The binder covers a surface of a TusA family sulfurtransferase where a β-strand runs beside an α-helix, with a neighbouring strand and short loops around them. The patch mixes hydrophobic side chains with charged ones. The binder is a 120-residue nanobody, numbered sequentially along its chain, as is the target. All structures and outcomes here are model predictions, not experimental results.

Target sequence: MGEAGEGHGITHRLDVLGFNCPVPVAKTREALEELANGNVLEVLADDPETLQDMPLLIGRGPHALLEVNKEEGEIRFVIEVKA

Starting nanobody: QVQLQESGGGLVQPGGSLRLSCTASESIDSFILMGWYRQISGKERELVARIRIRLDTIDYSDSVKGRFTITRDNTKNTVYLQMNSLKRGDTAVYYCNARVSYGIFYENIWGQGTQVTVSS

Here is the predicted structure of the unmutated complex.
């Protein structure tokens, strides 16, 4: 399962551990702009405000938030790029 | 492509010790992190210990705190896992993992695994 044990087919991975608001959301926005339709981005964060801010970012745009998981102090977001 | 080579697994009695090594095929100075996961037969792979290379911060799973120690030697591109006070429940395949940057993204790189068996 390689910890990528997602049924979503992760194509790109972004690590924003250690960053606080607004950096995780800003970096995620920048990453999504580099990706193509059908790419699947995994984002790892540890700022608890991302649990609120990330869904708000994604909900305002065309991309789909496929998964939000928290385990062992990390928060994992899986986002499908729709461009 | 970065490659990881583990060594040091084997058979040990309960209460015993082992030291695992993981050597990267290139400098680890720029890696985001290196660490160890394990897969107990019939279960999903789980974190054991990891170190953020540049920040020198360490995370341990609760099940190994106080018994296992992760260390590194950047001059040898190697991370070590010292496992003390081993228990039968520590029997697993241990995998080295590295998070390696490319651009703004990263890749997970995995070793082949090394078996640790705790049995009398």
């Amino acid at each position: 399962m390689g910890e990528a044990g997602e049924g979503h087919g992760i194509t790109h991975r972004l690590d924003v551990l250690g960053f606080n608001c607004p950096v995780p959301v800003a970096k995620t926005r920048e990453a999504l702009e580099e990706l193509a339709n059908g790419n699947v981005l995994e984002v790892l964060a540890d700022d608890p405000e991302t649990l609120q801010d990330m869904p708000l970012l994604i909900g305002r745009g065309p991309h789909a938030l496929l998964e939000v998981n928290k385990e062992e102090g990390e928060i994992r977001f899986v986002i499908e790029v729709k461009a | 492509q970065v490659q990881l080579q583990e060594s040091g697994g084997g058979l040990v009695q309960p209460g015993g010790s082992l030291r695992l090594s993981c050597t990267a095929s290139e400098s680890i100075d720029s890696f985001i992190l290196m660490g160890w996961y394990r897969q107990i037969s019939g279960k999903e792979r789980e974190l054991v210990a990891r170190i953020r290379i540049r920040l020198d911060t360490i995370d341990y799973s609760d099940s190994v705190k106080g018994r296992f120690t992760i260390t590194r030697d950047n001059t040898k591109n190697t991370v070590y896992l010292q496992m003390n006070s081993l228990k039968r429940g520590d029997t697993a395949v241990y995998y080295c993992n590295a998070r390696v940057s490319y651009g703004i993204f990263y890749e997970n790189i995995w070793g082949q695994g090394t078996q640790v068996t705790v049995s009398s």

At the start, the binder's CDR3 loop supplies most of the contacts. Ile104 rests on the target's Ala31, and Phe105 lies among target residues His12, Arg13, Ala31, Leu35 and Leu41. Tyr106 makes a backbone-to-backbone hydrogen bond with the target's Arg13, lies along Arg13, Leu14 and Asp15, and hydrogen-bonds to Glu42. Arg99 forms a salt bridge with the target's Asp15. From CDR2, Arg52 also pairs with Asp15 and leans on Leu17, while Arg50 pairs with the target's Glu74.

Each design edits the current lead, initially this starting nanobody, and is compared with it.

## Design 1: R50H, I104T, F105D

Binding-wise, the R50H, I104T, F105D variant is predicted to be impaired. The model cannot place it on the target with confidence. The edits remove the arginine paired with the target's Glu74, put a polar side chain opposite Ala31, and swap the ring near Leu35 and Leu41 for a carboxylate. Burying that charge could be costly, but the three effects cannot be separated. The starting design remains the lead.

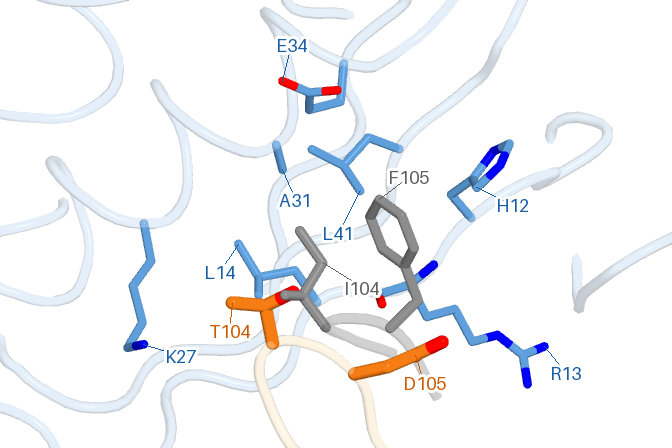
F105D and I104T near target His12, Arg13, Ala31 and Leu41, with old side chains in gray, new ones in orange and target residues in blue. In every panel, a dashed line is a polar contact in that particular model; the text goes by what most predictions agree on, which may be fewer bonds.

## Design 2: D56N, S101P, Y102E

In our computational screen, D56N with S101P and Y102E is predicted to strengthen binding. Position 56 in CDR2 and positions 101 and 102 in CDR3 hold no steady contact with the target before or after, so contacts do not explain the gain. Proline might stiffen CDR3 in a useful shape, though no edit is tested alone. All three carry forward into the new lead.

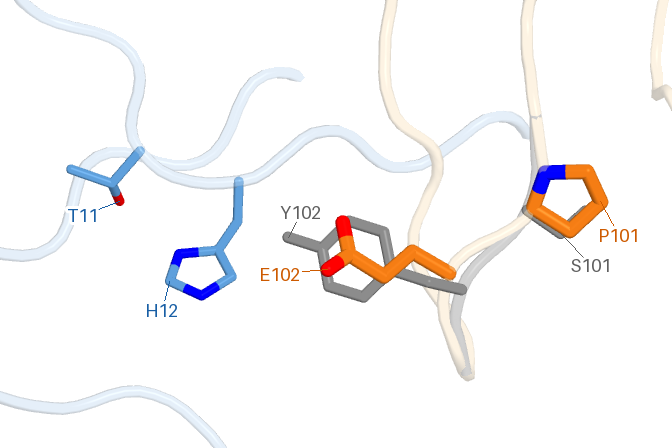
Y102E and S101P, with target Thr11 and His12.

## Design 3: R99N, N108W

Think of R99N with N108W as a large predicted downgrade to binding. In the current lead, Arg99 bridges the target's Asp15 and Glu74, and Asn108, also in CDR3, rests against Arg13. The variant has no reliable pose. Asparagine lacks arginine's reach and charge, and tryptophan may crowd the target's Arg13, so either edit could be responsible. Both are dropped.

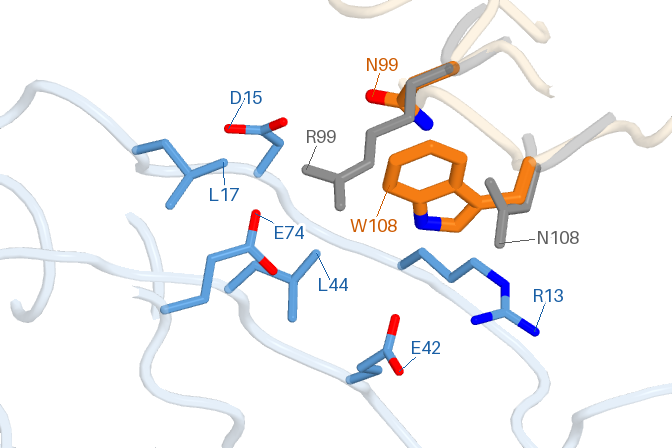
N108W and R99N laid onto the lead's pose, near target Arg13, Asp15 and Glu74.

## Design 4: R50S, T57P

For binding, the R50S, T57P variant is predicted to be improved. Ser50 gives up the salt bridge to the target's Glu74, and position 57, also in CDR2, stays clear of the target as threonine or proline. Elsewhere, the binder's Ile104 gains contact with Glu34 on the target helix. The Arg50 bridge therefore appears dispensable, although the gain cannot be assigned to either edit. This becomes the current lead.

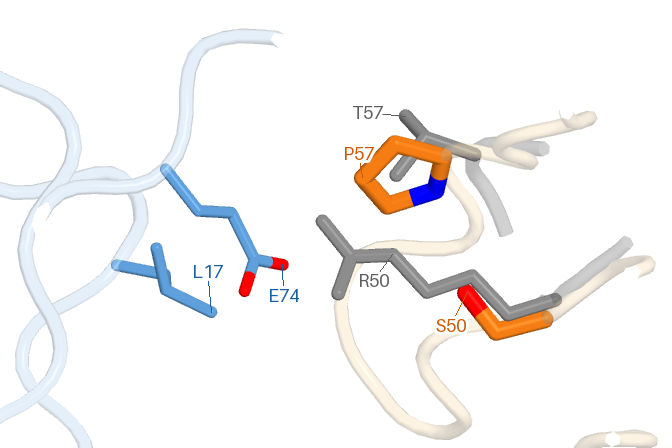
R50S and T57P, with target Leu17 and Glu74.

## Design 5: F105H

Our screen predicts that F105H greatly weakens binding. Phe105 sits between the target's strand and helix, touching His12, Arg13, Ala31, Leu35 and Leu41, whereas the histidine variant finds no dependable placement. This single edit isolates the position. Histidine keeps a flat ring but is smaller and more polar, which suggests that the pocket needs hydrophobic bulk. The lead keeps Phe105.

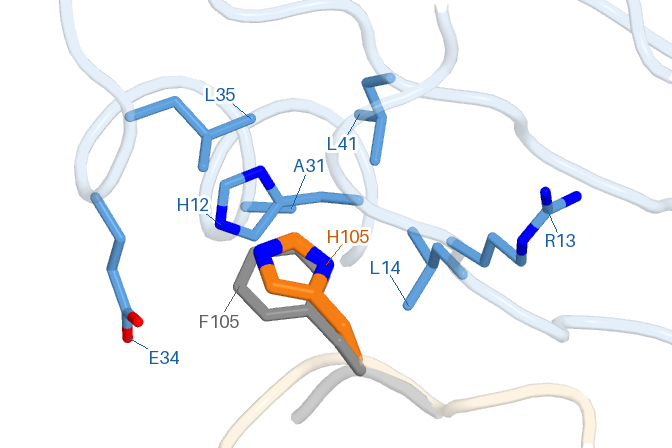
F105H laid onto the lead's pose, among target His12, Arg13, Ala31, Leu35 and Leu41.

## Design 6: R52H, R99N, Y106F

Count R52H, R99N and Y106F together as a major downgrade to predicted binding. The model no longer settles on a complex. Both arginines that pair with the target's Asp15 give way to shorter, largely neutral residues. Phenylalanine at 106 keeps the ring that lay along target Arg13 to Asp15 and loses only the hydroxyl. The lost charges are the likelier cause, but that is an inference. The lead stands.

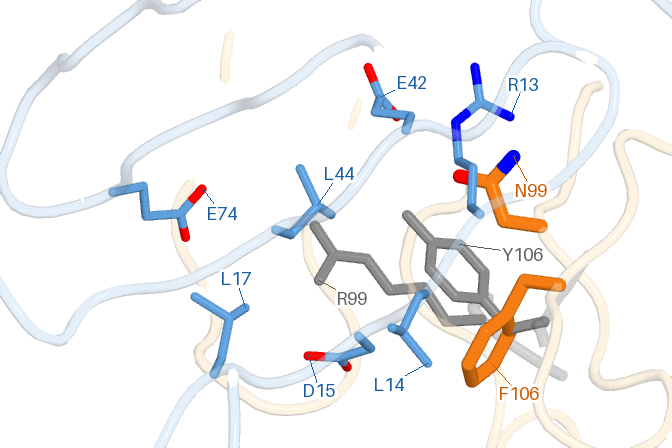
Y106F and R99N near target Arg13, Leu14, Asp15 and Glu42.

## Design 7: R99E

Binding-wise, the R99E variant is predicted to be severely impaired. Arg99 forms a salt bridge with the target's Asp15, and with glutamate there the binder cannot be positioned confidently. Reversing the charge probably turns attraction into repulsion. Together with the two designs containing R99N, this points to a need for a positive side chain here. Arg99 stays.

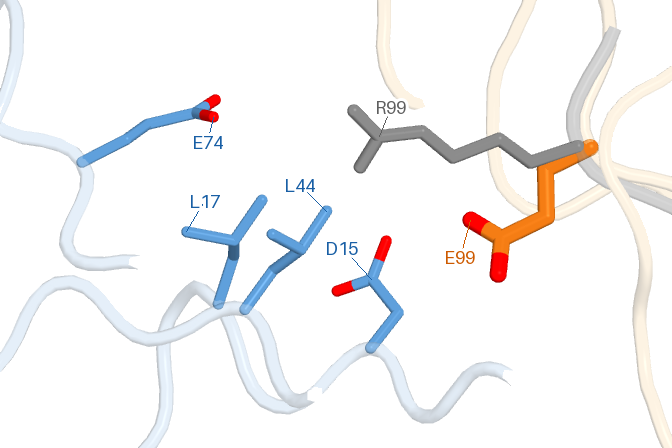
R99E laid onto the lead's pose, near target Asp15, Leu17 and Glu74.

## Design 8: I32W, N108L

In the computational screen, I32W with N108L is predicted to weaken binding. Ile32 in CDR1 only grazes the target's Asp15, and Asn108 only grazes Arg13. Both replacements press more fully against those same residues. The added contact brings no benefit, perhaps because it puts hydrophobic bulk against charged groups that prefer water or a polar partner. Neither edit is kept.

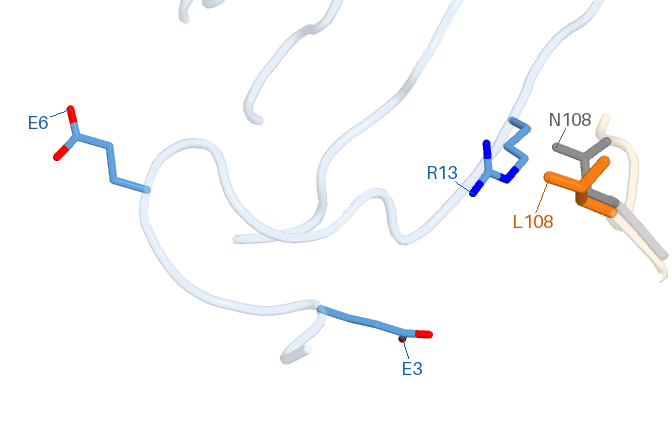
N108L, with target Glu3, Glu6 and Arg13.

## Design 9: M34I

Think of M34I as a predicted upgrade to binding. Neither methionine nor isoleucine at this CDR1 position steadily touches the target, and the binder's Ile104 loses its contact with the target's Glu34. The contacts thus offer no explanation. A β-branched side chain may better support the nanobody's own fold beneath its loops. M34I joins the current lead.

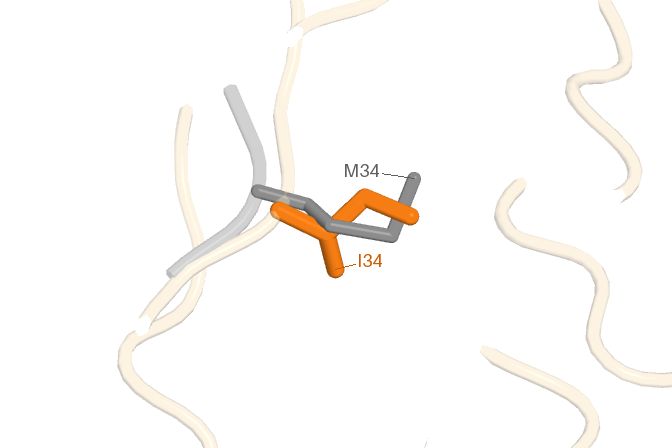
M34I, with no target residue close enough to be drawn.

## Design 10: L55G, E107T

In binding terms, the L55G, E107T variant is predicted to be improved. Position 55 in CDR2 and position 107 in CDR3 have no lasting target contact in either form, but the binder's Phe105 now also reaches the target's Glu34. Glycine may ease a turn, and threonine removes a negative charge near an acidic target. Either could help indirectly, and both pass into the new lead.

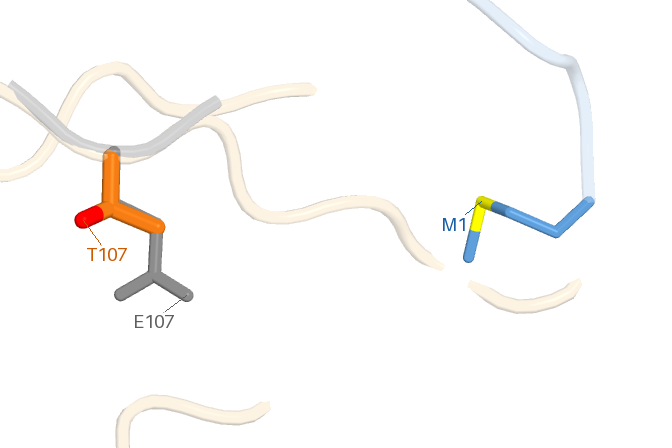
E107T, with target Met1.

## Design 11: I32R, Y106V

The screen predicts that I32R with Y106V weakens binding sharply. Ile32 by now rests on the target's Asp15, and Arg32 adds a salt bridge to it and a hydrogen bond to its backbone. Val106 keeps the backbone bond to the target's Arg13 and still touches Arg13 and Asp15, but loses Leu14.

Other contacts shift too. The binder's Ile104 trades target Glu30 for Glu34, Phe105 loses Glu34, Arg99 lies closer against Asp15, and Trp110 meets Glu3. The missing tyrosine ring may outweigh the new bonds, or a third arginine may overcrowd Asp15. The lead is unchanged.

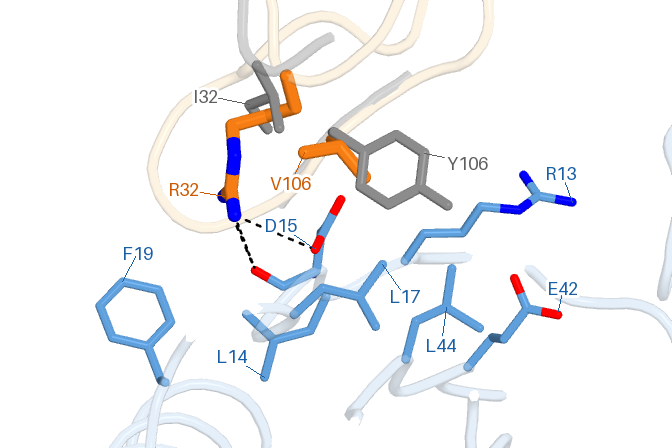
Y106V and I32R near target Arg13, Leu14, Asp15 and Leu17.

## Design 12: F105D, Y106D

Read F105D with Y106D as a steep downgrade to predicted binding. No credible pose emerges. Phe105 had filled the pocket by the target's Ala31, Leu35 and Leu41, and Tyr106 had covered the strand from Arg13 to Asp15. Two aspartates remove both rings and bring negative charge near the target's Glu34 and Asp15, a likely mismatch in both shape and charge. The lead keeps its aromatic pair.

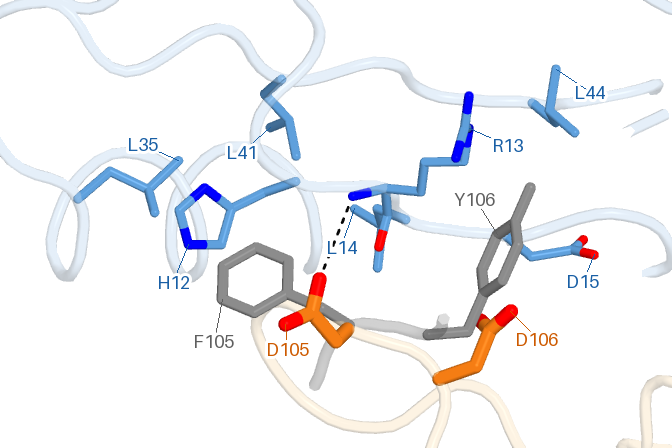
F105D and Y106D near target His12, Arg13, Asp15, Leu35 and Leu41.

## Design 13: F31I, F105N

Binding-wise, the F31I, F105N variant is predicted to be heavily impaired. Its position on the target is uncertain. The binder's Phe31, in CDR1, has no steady target contact to lose, while Phe105 spans the gap between strand and helix. A small polar asparagine probably fills that gap poorly, in line with histidine and aspartate, though F31I may contribute. Both edits are discarded.

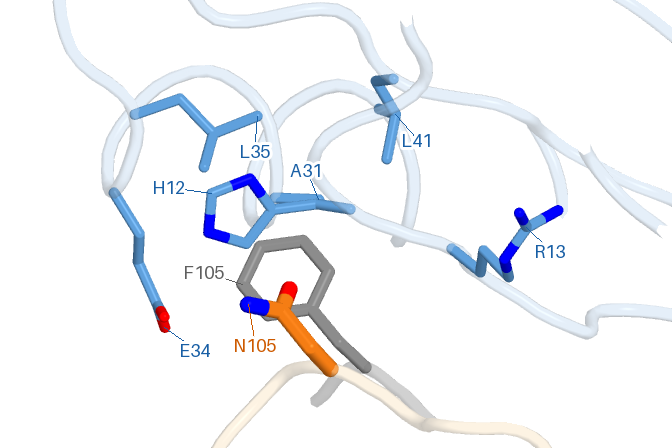
F105N laid onto the lead's pose, among target His12, Ala31, Glu34, Leu35 and Leu41.

## Design 14: R52E, Y106W

In our screen, R52E with Y106W is predicted to weaken binding greatly. The variant yields no trustworthy complex. Glutamate puts a like charge where Arg52 paired with the target's Asp15 and leaned on Leu17. Tryptophan keeps position 106 aromatic but may be too large for tyrosine's place along the target strand. With the charge reversal alongside it, tryptophan cannot be judged separately. The lead stays.

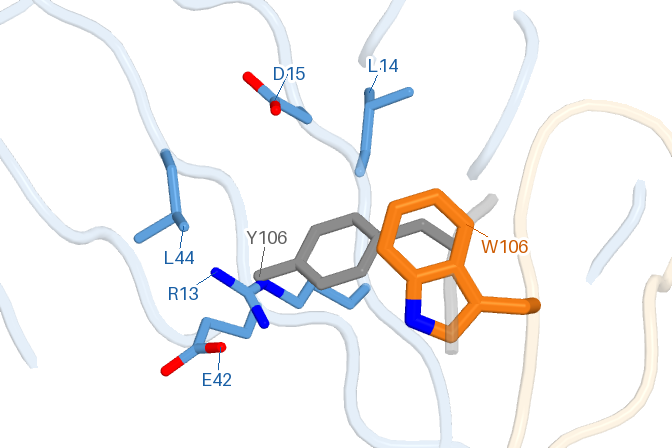
Y106W near target Arg13, Leu14, Asp15, Glu42 and Leu44.

## Design 15: R99F, Y106I

Think of R99F with Y106I as a large downgrade to expected binding. The model cannot seat this variant reliably. Phenylalanine cannot replace Arg99's salt bridge to the target's Asp15, and branched isoleucine lacks the flat face that Tyr106 lays along Arg13 to Asp15. Hydrophobicity alone seems insufficient on this charged strand. Neither edit carries forward.

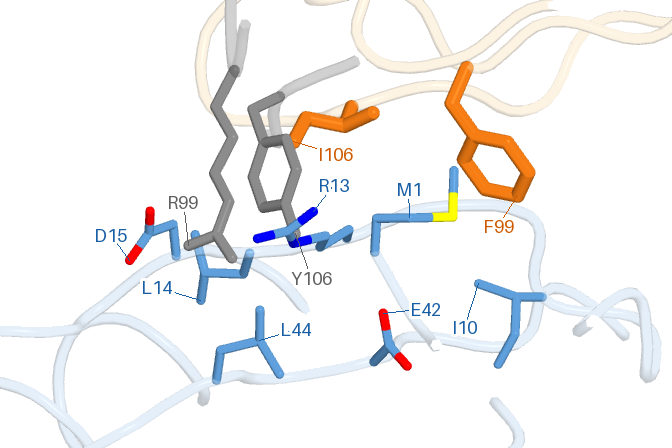
Y106I and R99F near target Arg13, Leu14, Asp15 and Leu44.

## Design 16: N108L

For binding, the N108L variant is predicted to be impaired. Leucine again turns a glancing contact with the target's Arg13 into a fuller one. At the target helix, the binder's Ile104 moves from Glu30 to Glu34, and Phe105 loses Glu34. Without I32W, this shows that N108L is unfavorable by itself, possibly because a larger nonpolar group beside Arg13 nudges CDR3 out of position. Asn108 stays.

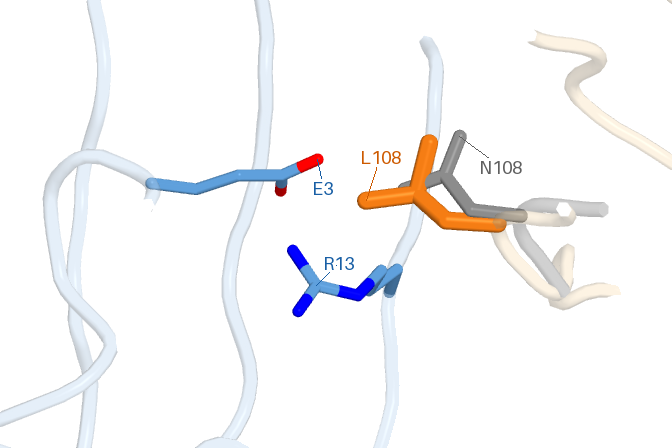
N108L, with target Glu3 and Arg13.

## Design 17: R52I

The computational screen predicts that R52I markedly weakens binding. Arg52 both pairs with the target's Asp15 and rests on Leu17, and the isoleucine variant has no well-defined pose. Isoleucine could in principle suit a leucine neighbour, but it is short and uncharged. This single edit suggests that arginine's charge and reach matter, consistent with the designs carrying histidine or glutamate here. Arg52 is retained.

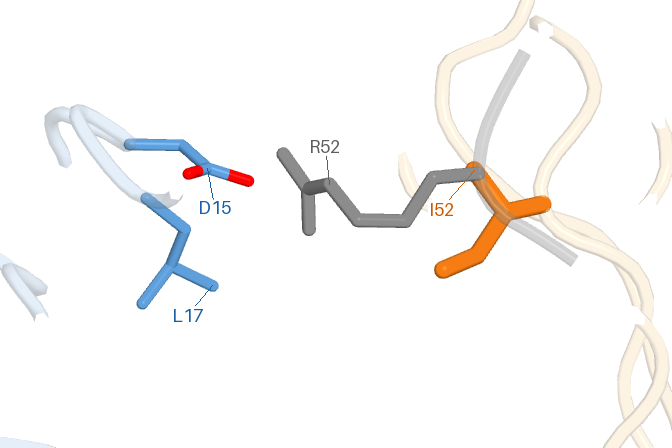
R52I, with target Asp15 and Leu17.

## Design 18: R52Q, Y106N

Take R52Q with Y106N as a severe downgrade to predicted binding. The model finds no convincing arrangement of the two proteins. Glutamine can donate hydrogen bonds but cannot form Arg52's salt bridge with the target's Asp15. Asparagine offers little of the surface that Tyr106 spreads over Arg13, Leu14 and Asp15. Either loss could explain the result, and the lead is unchanged.

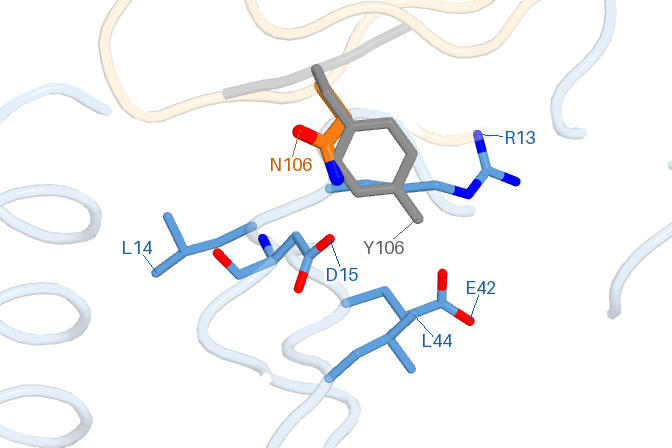
Y106N near target Arg13, Leu14, Asp15, Glu42 and Leu44.

## The final design

The best design overall is design 10, which carries M34I, R50S, L55G, D56N, T57P, S101P, Y102E and E107T. Its predicted binding is far better than that of the start, and the modelled interface is moderately confident.

Final nanobody: QVQLQESGGGLVQPGGSLRLSCTASESIDSFILIGWYRQISGKERELVASIRIRGNPIDYSDSVKGRFTITRDNTKNTVYLQMNSLKRGDTAVYYCNARVPEGIFYTNIWGQGTQVTVSS

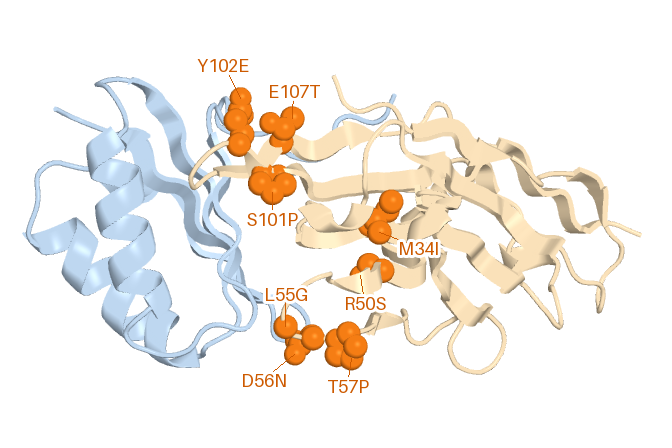
The whole final complex, with the target in pale blue, the binder in pale orange and side chains that differ from the start as orange spheres.

## What this target wants from a binder

The predictions favor a large hydrophobic ring between the target's strand and helix. The binder's Phe105 provides it, touching His12, Arg13, Ala31, Glu34, Leu35 and Leu41, with Ile104 alongside on the target's Glu30 and Ala31. They also favor long, positive side chains at binder positions 52 and 99, both paired with the target's Asp15. Single edits support the importance of Phe105, Arg52 and Arg99.

Tyr106 bonds backbone to backbone with the target's Arg13 and covers the adjoining strand. Every design that replaces it is predicted to bind far worse, but each includes another edit, so the case for tyrosine is less direct. Around the rim, the binder's Ile32 touches target Asp15, Arg54 touches Phe19, and the framework residue Trp110 touches Met1.

The predictions argue against polar or acidic residues at binder position 105, neutral or negative ones at 52 and 99, and hydrophobic bulk at 108. Extra contacts need not help, and the salt bridge from Arg50 to the target's Glu74 can be spared. All the retained edits leave residues with no steady target contact, so the favored approach is to preserve the aromatic pair and the two arginines at Asp15 while adjusting the loops that support them.